The target is an HTH araC/xylS-type domain-containing protein from Gammaproteobacteria, of a family whose helix-turn-helix domains typically bind DNA. The binder is an antibody Fv, a paired VH and VL. Everything reported here, structures and outcomes alike, is a model's prediction and not a laboratory measurement. Binder residues carry the prefix H: or L:, while residues without a prefix belong to the target. Numbering runs sequentially along each chain as shown.

Target sequence: MWVTQLANQVSLTERTLQRRFQKATGHNPNQYLQRLRVQNACDCLESTSHSFELIANQVGYEDISACRKAFINIVGLTPREFRKRF

Starting design: VH: EVQLQQSGAELVKPGSSVKISCKTSGDFFTMYHMNWVKQSHGKSLEWIGNIFPRKGLTRYNQKFKGKATLTVDKSSSTAYIQLNSLTSEDSAVYYCARGGDLYPSSGNRPFDYWGQGTTLTVSS VL: DIVMTQSPASLSASVGDTVTITCRASEFIGDALTWYQQKQGGSPQLLVYAASNLADAVPSRFSGSGSGTQFSLKINRLQPEDFGTYYCQHSTISYSAFGGGTKLEIK

Predicted starting complex, target first:
């Protein structure tokens, strides 16, 4: 399911995406998924005024704290700082 | 396959500027920090700084503030380092390196892919 | 700033030897320690991450260990392709420091 969504976002077939996924990261699939979800969270933060709690749920996190940690780890800013600066 | 391809060697005069490019072939260019590293003859690797391409957010080693400027061109998946006011002390090999992500158990952020390096020679 | 101190600076060894390289951090860094291998003429390549995890395609004769402030890289049954320079690194999203390197030379 999420592989299809990612393929649509980057205009690739699922098979091509799976190949690139393995080649692109050299890391476990969960790390790649987190990067995708955080990218989508960045999109939502820029395009909406939704709370981070709502955005985290919309991008596939049930645990808001886990989303916030992943966001900070990948982006290097809190969601509030990200939205304020850009 | 992820590949970082840097621009070719540079031979330049003191006082000039140079811009080194690093083009990536992997996905998610805008969502990976790109790091730059200097390696001088007989010296260890020195971290110069990084850039998060999505926002152009830069961080610099204090030693290189004013010397280096990091930029990106998102449409071409290319990162750049510009080095100003060059002296012979800037002669080195310069690498771009992609920052891997560290997920919850480790605290570590390895540089998982490196460019081939760009040799800069500053001579009178 | 966190200083990474690597030892020895150079090491001569023969094919088949077992060697150990150490790295010490000036502050507690947990397991946030990476090892790189740089062969002559090449760029650094990821070898070990998070102190003890081998990167893809790295032979099992390499092993990393340690936590806190003291770390080791061990190479068993040294092969001709293992000669080069090894670097340790501590890195966060906003900061990175490398050890001074260990040049591993053929005896």
């Amino acid at each position: 399911m999420w592989v299809t969504q990612l393929a649509n976002q980057v205009s690739l077939t699922e098979r091509t995406l799976q190949r690139r996924f393995q080649k692109a990261t050299g890391h476990n699939p969960n790390q790649y998924l987190q990067r995708l979800r955080v990218q989508n969270a960045c999109d939502c933060l820029e395009s909406t005024s939704h709370s981070f709690e709502l955005i985290a749920n919309q991008v596939g996190y049930e645990d808001i704290s886990a989303c916030r940690k992943a966001f900070i780890n990948i982006v290097g800013l809190t969601p509030r700082e990200f939205r304020k600066r850009f | 396959e992820v590949q970082l391809q840097q621009s070719g060697a540079e031979l330049v005069k003191p006082g000039s500027s140079v811009k080194i490019s690093c083009k990536t072939s992997g996905d998610f260019f805008t969502m990976y920090h790109m790091n730059w590293v200097k390696q001088s003859h007989g010296k260890s690797l020195e971290w110069i700084g990084n850039i998060f391409p999505r926002k152009g957010l830069t961080r610099y080693n204090q030693k290189f503030k004013g010397k280096a400027t990091l930029t990106v061109d998102k449409s071409s998946s290319t990162a750049y380092i510009q080095l100003n006011s060059l002296t012979s002390e800037d002669s080195a090999v310069y690498y771009c390196a992609r920052g891997g992500d560290l997920y919850p158990s480790s605290g570590n952020r390895p540089f998982d892919y490196w460019g081939q390096g760009t040799t800069l020679t500053v001579s009178s | 700033d966190i200083v990474m101190t690597q030892s020895p600076a150079s090491l001569s060894a023969s094919v088949g030897d077992t060697v150990t390289i150490t790295c010490r951090a000036s502050e507690f860094i947990g397991d946030a320690l990476t090892w790189y291998q740089q062969k002559q003429g090449g760029s650094p390549q990821l070898l070990v991450y998070a102190a003890s995890n081998l990167a893809d395609a790295v032979p099992s004769r390499f092993s990393g260990s340690g936590s806190g402030t003291q770390f080791s890289l061990k190479i068993n049954r040294l092969q001709p392709e293992d000669f080069g320079t090894y670097y340790c690194q501590h890195s966060t999203i906003s900061y990175s420091a490398f050890g001074g390197g260990t040049k591993l030379e053929i005896k």

In the starting model the heavy chain did most of the work. In CDR-H1, H:Phe28 lay against Tyr32, Arg35, Leu36 and Gln39, H:Met31 covered Arg35, Val38 and Gln39, and H:Tyr32 hydrogen-bonded to Arg35. CDR-H2 reached an acidic patch, where H:Arg54 paired with Asp43 and Glu46 and H:Lys55 paired with Glu46 while touching Phe82 and Phe86. Nearby, H:Phe52 met Val75 and H:Leu57 met Leu77. In CDR-H3, H:Asp101 formed a salt bridge with Arg35, and H:Arg109 hydrogen-bonded to the backbone of Asn73. The light chain contributed mainly L:Ile93, against Gly76. This design was the first baseline.

The first round tested H:Phe28Gln + H:Gly100Ala + H:Tyr103Trp. Predicted binding was strongly reduced, and the baseline stayed. H:Phe28 had been the broad aromatic contact of CDR-H1, whereas H:Gly100 only grazed Arg35 and H:Tyr103 had no steady contact. The model could not place the variant confidently, so its new contacts are unknown. Swapping a large aromatic ring for a polar side chain may have cost burial, but the three mutations were not separated.

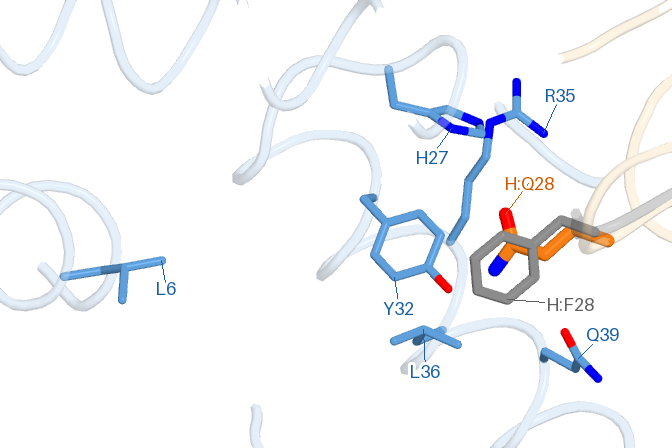
Close-up of H:Phe28Gln near Tyr32, Arg35, Leu36 and Gln39, with the old side chain in gray, the new one in orange and the target's residues in blue. Throughout, dashed lines are the polar contacts of just the one model drawn; some don't hold up in repeat predictions, and the text doesn't count them.

The next round combined H:Asp101Glu + H:Tyr103Val. It was predicted to be very harmful, and the baseline was kept. H:Asp101 had held Arg35 through a salt bridge, while H:Tyr103 had made no lasting contact. Glutamate keeps the negative charge but is longer, and that extra length may not have suited the site. With no reliable placement for the variant, and a second mutation present, this remains a suspicion.

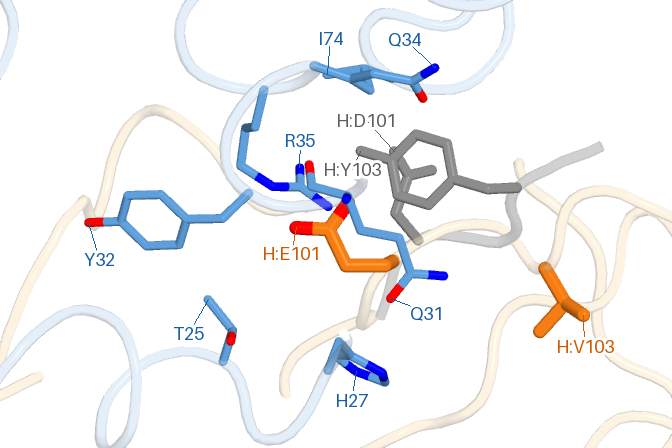
Close-up of H:Asp101Glu and H:Tyr103Val, laid onto the earlier design's pose, near Gln31, Arg35 and Ile74.

H:Leu57Phe + H:Arg98Lys followed. This pair ranked far worse, leaving the baseline unchanged. H:Leu57, in CDR-H2, had rested on Leu77, a contact between two greasy side chains; H:Arg98, in CDR-H3, had touched nothing steadily. Phenylalanine is also hydrophobic but bulkier, so size could have been the difficulty. The model gave no trustworthy arrangement from which to check this, and the contribution of H:Arg98Lys is unknown.

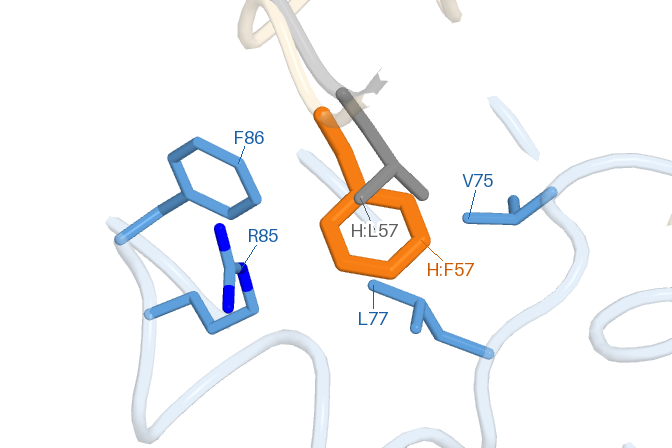
Close-up of H:Leu57Phe near Val75, Leu77, Arg85 and Phe86.

In the fourth round the mutations were H:Tyr103Arg + H:Asp112Glu, both in CDR-H3. Predicted binding fell sharply, and neither was carried forward. Neither original residue had a steady target contact, and the variant's position was too uncertain to interpret. The contacts therefore do not explain the loss.

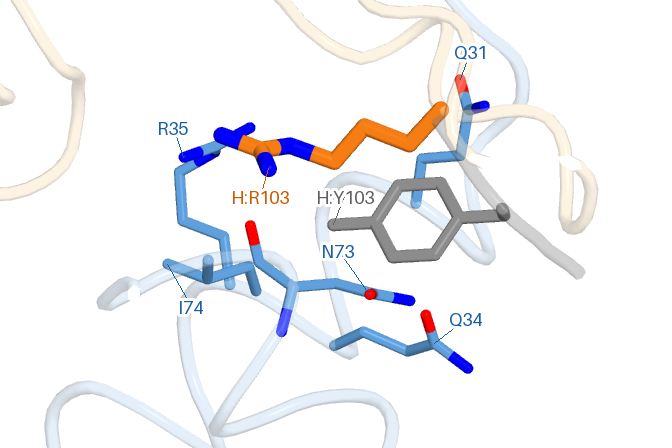
Close-up of H:Tyr103Arg, laid onto the earlier design's pose, near Gln31, Arg35, Asn73 and Ile74.

H:Phe52Tyr + H:Lys55Arg came next, both in CDR-H2. The pair ranked worse, though not as drastically as the earlier variants, and the baseline held. H:Tyr52 still met Val75, as H:Phe52 had. H:Arg55 kept its contacts with Phe82 and Phe86 and hydrogen-bonded to the backbone of Phe82 and Arg85, but the salt bridge of H:Lys55 with Glu46 was gone. Losing that charge pair may have contributed, although the two mutations were not tested apart.

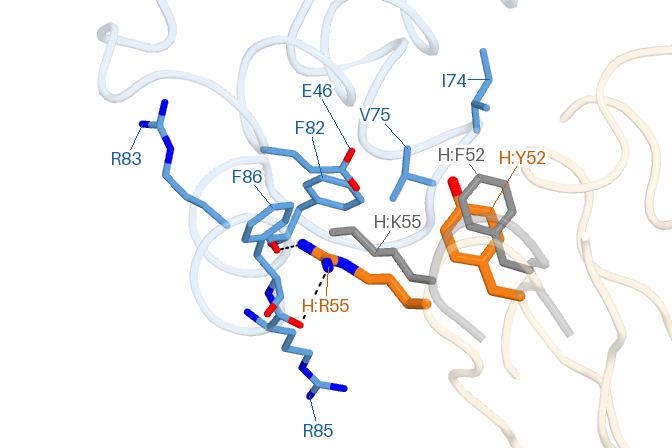
Close-up of H:Phe52Tyr and H:Lys55Arg near Glu46, Val75, Phe82, Arg85 and Phe86.

The sixth round changed one residue, H:Asp101Thr. It was predicted to be very harmful, so H:Asp101 remained. Here the effect belongs to a single position. The aspartate's salt bridge with Arg35 disappeared, threonine scarcely reached that residue, and the modelled pose shifted. Threonine carries no charge, so it could not replace the ionic partner of Arg35, which probably explains much of the loss.

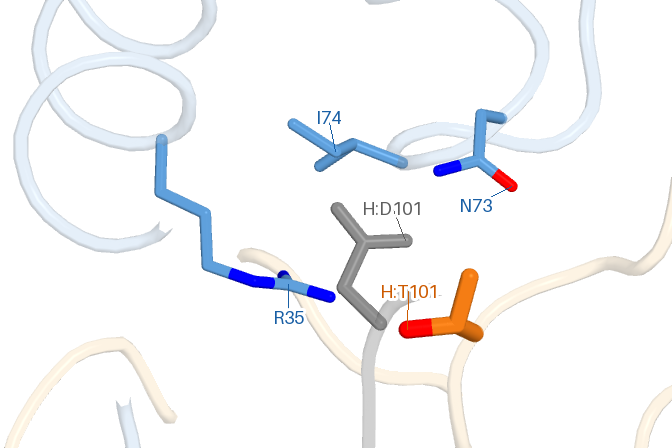
Close-up of H:Asp101Thr near Arg35, Asn73 and Ile74.

H:Met31Tyr + H:Asp101Tyr then altered two loops at once. Predicted binding was again greatly reduced, and the baseline stayed. H:Met31 had touched Arg35, Val38 and Gln39, with its backbone also hydrogen-bonded to Arg35; H:Asp101 had supplied the salt bridge to the same arginine. No dependable pose emerged. Removing the negative charge at position 101 is a likely contributor, in line with the threonine result, but the effect of tyrosine at position 31 cannot be separated from it.

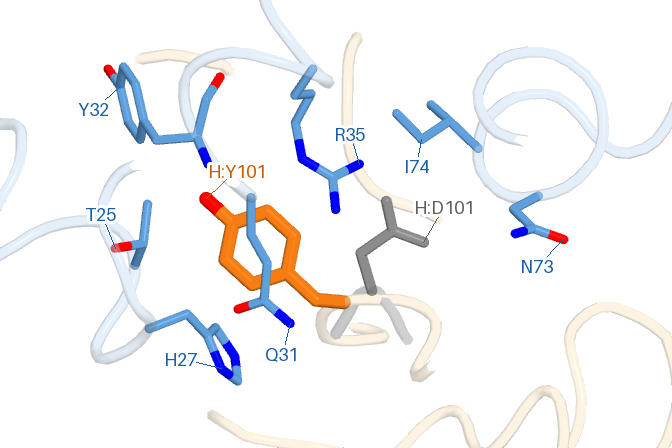
Close-up of H:Asp101Tyr, laid onto the earlier design's pose, near Gln31, Tyr32, Arg35 and Asn73.

The eighth round joined H:Tyr32Gln + H:Phe52Tyr. The combination ranked far worse and was not adopted. H:Tyr32 had both hydrogen-bonded to and lain against Arg35, and H:Phe52 had covered Val75. Glutamine can still form hydrogen bonds but lacks an aromatic ring, which may matter beside the arginine. The variant had no confident placement, so its replacement contacts cannot be read.

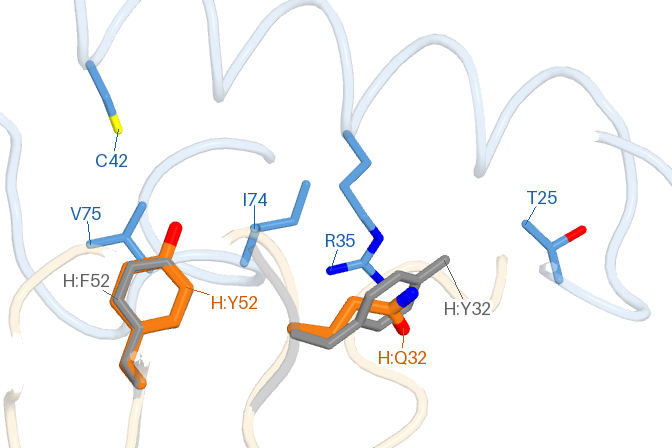
Close-up of H:Tyr32Gln and H:Phe52Tyr, laid onto the earlier design's pose, near Arg35, Cys42, Ile74 and Val75.

H:Arg54Tyr + H:Leu102Asn was tried next. Predicted binding improved, and both mutations entered the baseline. H:Arg54 had formed salt bridges with Asp43 and Glu46 and touched Cys42. H:Tyr54 hydrogen-bonded to both acids and to the backbone of Cys42 and Asp43, while also covering Cys42 and Phe82. In CDR-H3, H:Leu102 had merely brushed Asn73, but H:Asn102 hydrogen-bonded to it. Tyrosine's mix of ring and hydroxyl may suit a patch that is partly acidic and partly greasy. The gain belongs to the pair, not to either mutation alone.

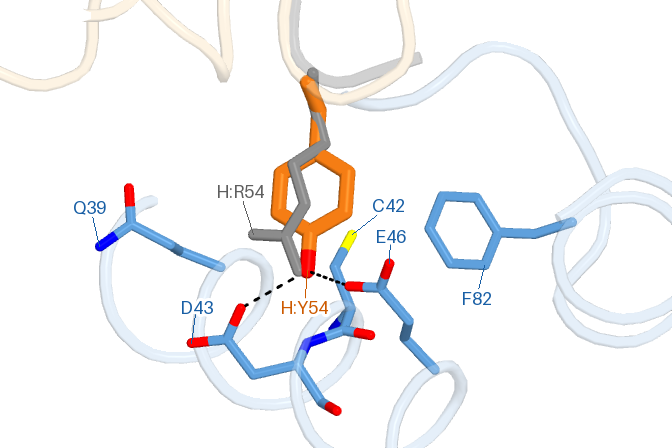
Close-up of H:Arg54Tyr near Cys42, Asp43, Glu46 and Phe82.

Another single change, H:Lys55Ile, followed. It was predicted to be helpful and became part of the baseline. The lysine's salt bridge with Glu46 was lost, along with two hydrogen bonds elsewhere: H:Tyr32 to Arg35, and H:Tyr54 to the backbone of Cys42. In exchange, isoleucine settled against both Phe82 and Phe86. An uncharged, hydrophobic side chain probably suits these two aromatic rings better than lysine, enough to outweigh the lost charge pair.

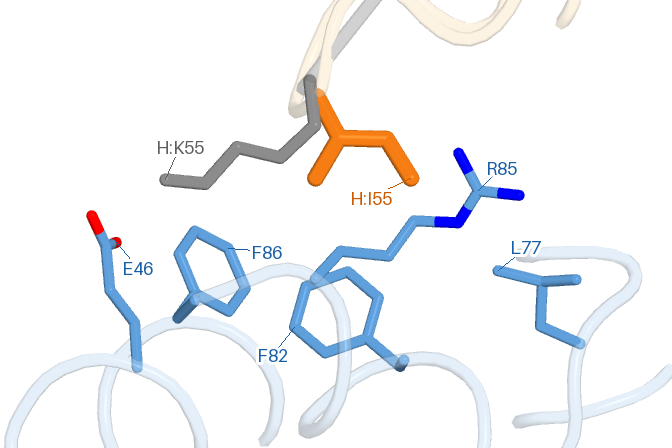
Close-up of H:Lys55Ile near Glu46, Leu77, Phe82, Arg85 and Phe86.

Next came H:Phe28Ile + H:Tyr32Ser + H:Leu57Met. Together they ranked worse, and the baseline was retained. H:Ile28 kept Tyr32 and Leu36 but lost Arg35 and Gln39. H:Ser32 hardly reached His27 or Arg35, where tyrosine had lain against both and hydrogen-bonded to His27. H:Met57 kept Leu77 and added Arg85. New contacts from H:Glu1, H:Asp27 and H:Thr30 did not compensate. The smaller side chains at positions 28 and 32 plausibly left less surface covered, though no single mutation can be blamed.

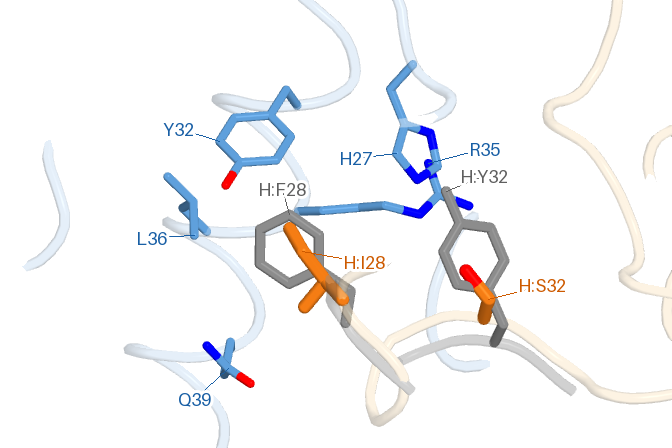
Close-up of H:Phe28Ile and H:Tyr32Ser near His27, Tyr32, Arg35, Leu36 and Gln39.

H:Met31Ser + H:Tyr32Thr + H:Arg59Tyr made up the following round. Predicted binding was strongly reduced, and all three were dropped. H:Ser31 kept the backbone hydrogen bond to Arg35 and gained one to His27, but gave up the methionine's contacts with Val38, Gln39, Cys42 and Ile74. H:Thr32 hydrogen-bonded to Arg35 yet lost the tyrosine's packing, and H:Phe28 lost three of its neighbors. H:Tyr59 hydrogen-bonded to the backbone of Gly76. Extra polar contacts apparently did not repay the lost burial in CDR-H1.

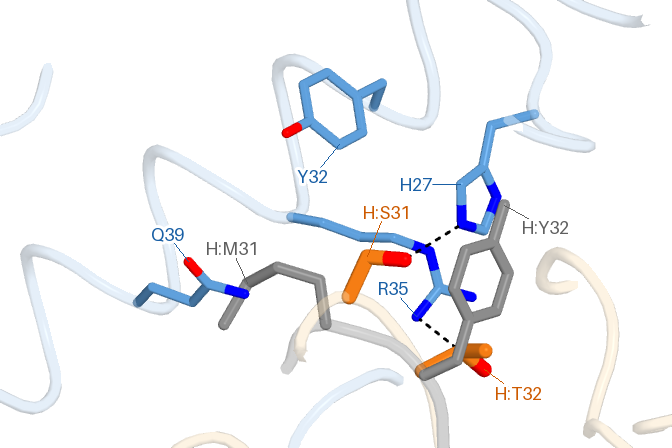
Close-up of H:Met31Ser and H:Tyr32Thr, with the old binder laid onto the new pose, near His27, Tyr32, Arg35 and Gln39.

The thirteenth round tested H:Ile55Lys + H:Asn102Gly + H:Arg109Trp. It ranked worse, and the baseline stood. H:Lys55 recovered the salt bridge with Glu46 but lost Phe82. H:Gly102, having no side chain, made no steady contact in place of the asparagine's hydrogen bond to Asn73. H:Trp109 lay against Asn73 but no longer hydrogen-bonded to its backbone, as arginine had. The return of lysine fits the earlier gain from isoleucine, but the other two changes may also have contributed.

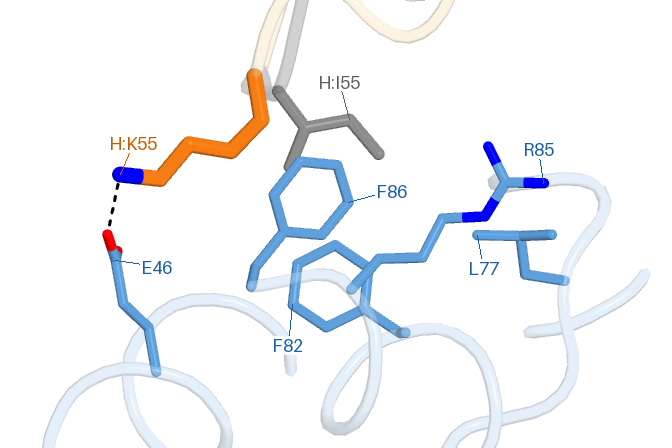
Close-up of H:Ile55Lys near Glu46, Leu77, Phe82, Arg85 and Phe86.

H:Gly100Asn + H:Asn108Tyr + L:Gly30Ser followed, two in CDR-H3 and one in CDR-L1. Predicted binding improved, and all three joined the baseline. None of these positions touched the target steadily before or after. Elsewhere, H:Tyr32 regained its hydrogen bond to Arg35, H:Met31 regained contact with that residue, and the backbone of H:Asp101 hydrogen-bonded to Asn73, while H:Asn102 lost its contacts with Asn73. The improvement may be indirect, but the contacts do not show how, or which mutation mattered.

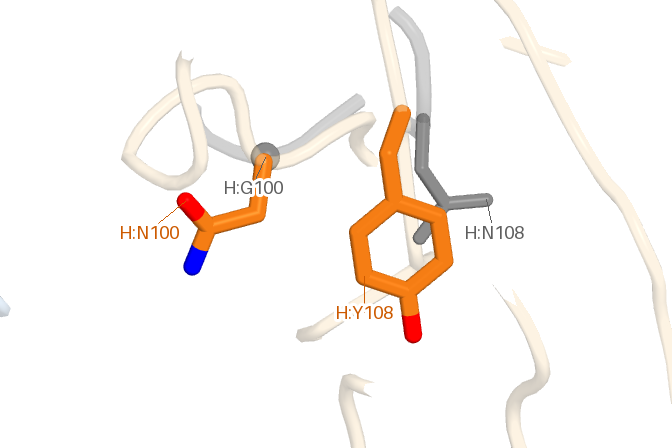
Close-up of H:Gly100Asn and H:Asn108Tyr, with no target residue close enough to be drawn.

The fifteenth round paired H:Phe28Ile + H:Arg109Ser. It was predicted to be very harmful, and the baseline was unchanged. H:Ile28 held Tyr32 and Leu36 but gave up His27, Arg35 and Gln39. H:Ser109 lost every steady contact, whereas arginine had hydrogen-bonded to both the side chain and backbone of Asn73. H:Asn102 formed new hydrogen bonds to Gln31 and Arg35 without rescuing the result. Serine is probably too short to replace arginine here, but the two losses came together.

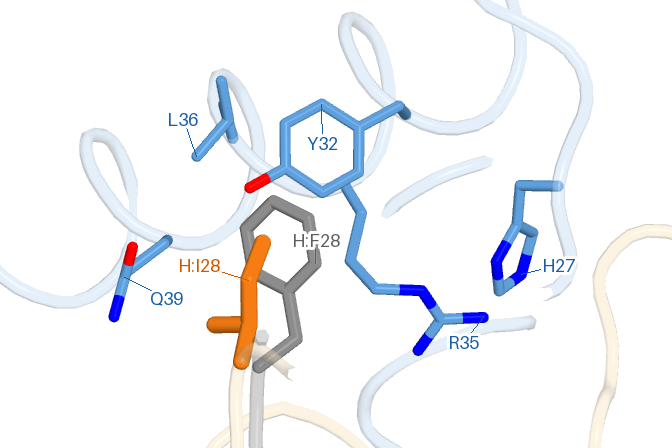
Close-up of H:Phe28Ile near His27, Tyr32, Arg35, Leu36 and Gln39.

That left the baseline from the fourteenth round as the overall best, predicted to be far better than the start. It carries H:Arg54Tyr, H:Lys55Ile, H:Gly100Asn, H:Leu102Asn, H:Asn108Tyr and L:Gly30Ser.

Final design: VH: EVQLQQSGAELVKPGSSVKISCKTSGDFFTMYHMNWVKQSHGKSLEWIGNIFPYIGLTRYNQKFKGKATLTVDKSSSTAYIQLNSLTSEDSAVYYCARGNDNYPSSGYRPFDYWGQGTTLTVSS VL: DIVMTQSPASLSASVGDTVTITCRASEFISDALTWYQQKQGGSPQLLVYAASNLADAVPSRFSGSGSGTQFSLKINRLQPEDFGTYYCQHSTISYSAFGGGTKLEIK

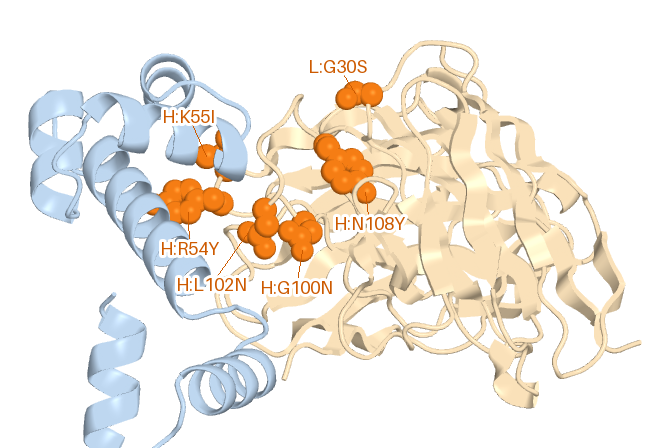
The whole final complex, with the target in pale blue, the binder in pale orange and the side chains that differ from the start as orange spheres.

What the predictions favor is a heavy-chain interface with a distinct task for each loop. In CDR-H1, they favor a large aromatic at position 28 over Tyr32, Arg35 and Leu36, methionine at 31, and tyrosine at 32 beside His27 and Arg35; smaller or more polar replacements always accompanied losses, though never in isolation. In CDR-H2, tyrosine at 54 appears suited to Asp43, Glu46 and neighboring Phe82, with the caveat that it arrived alongside H:Leu102Asn. Isoleucine at 55 has firmer support, having been tested alone: Phe82 and Phe86 seem to want a greasy partner more than a positive charge. Keeping phenylalanine at 52 and leucine at 57 is the cautious choice, since their replacements failed only in combinations.

In CDR-H3, the clearest advice is to keep aspartate at 101 opposite Arg35. Threonine failed there alone, and glutamate and tyrosine failed in company. Arginine at 109 and asparagine at 102 offer polar partners for the Asn73 and Gln31 region, though their separate value is unproven. Changes to H:Tyr103 are best avoided, even though it lacks a steady contact, because all three replacements tried there coincided with large predicted losses.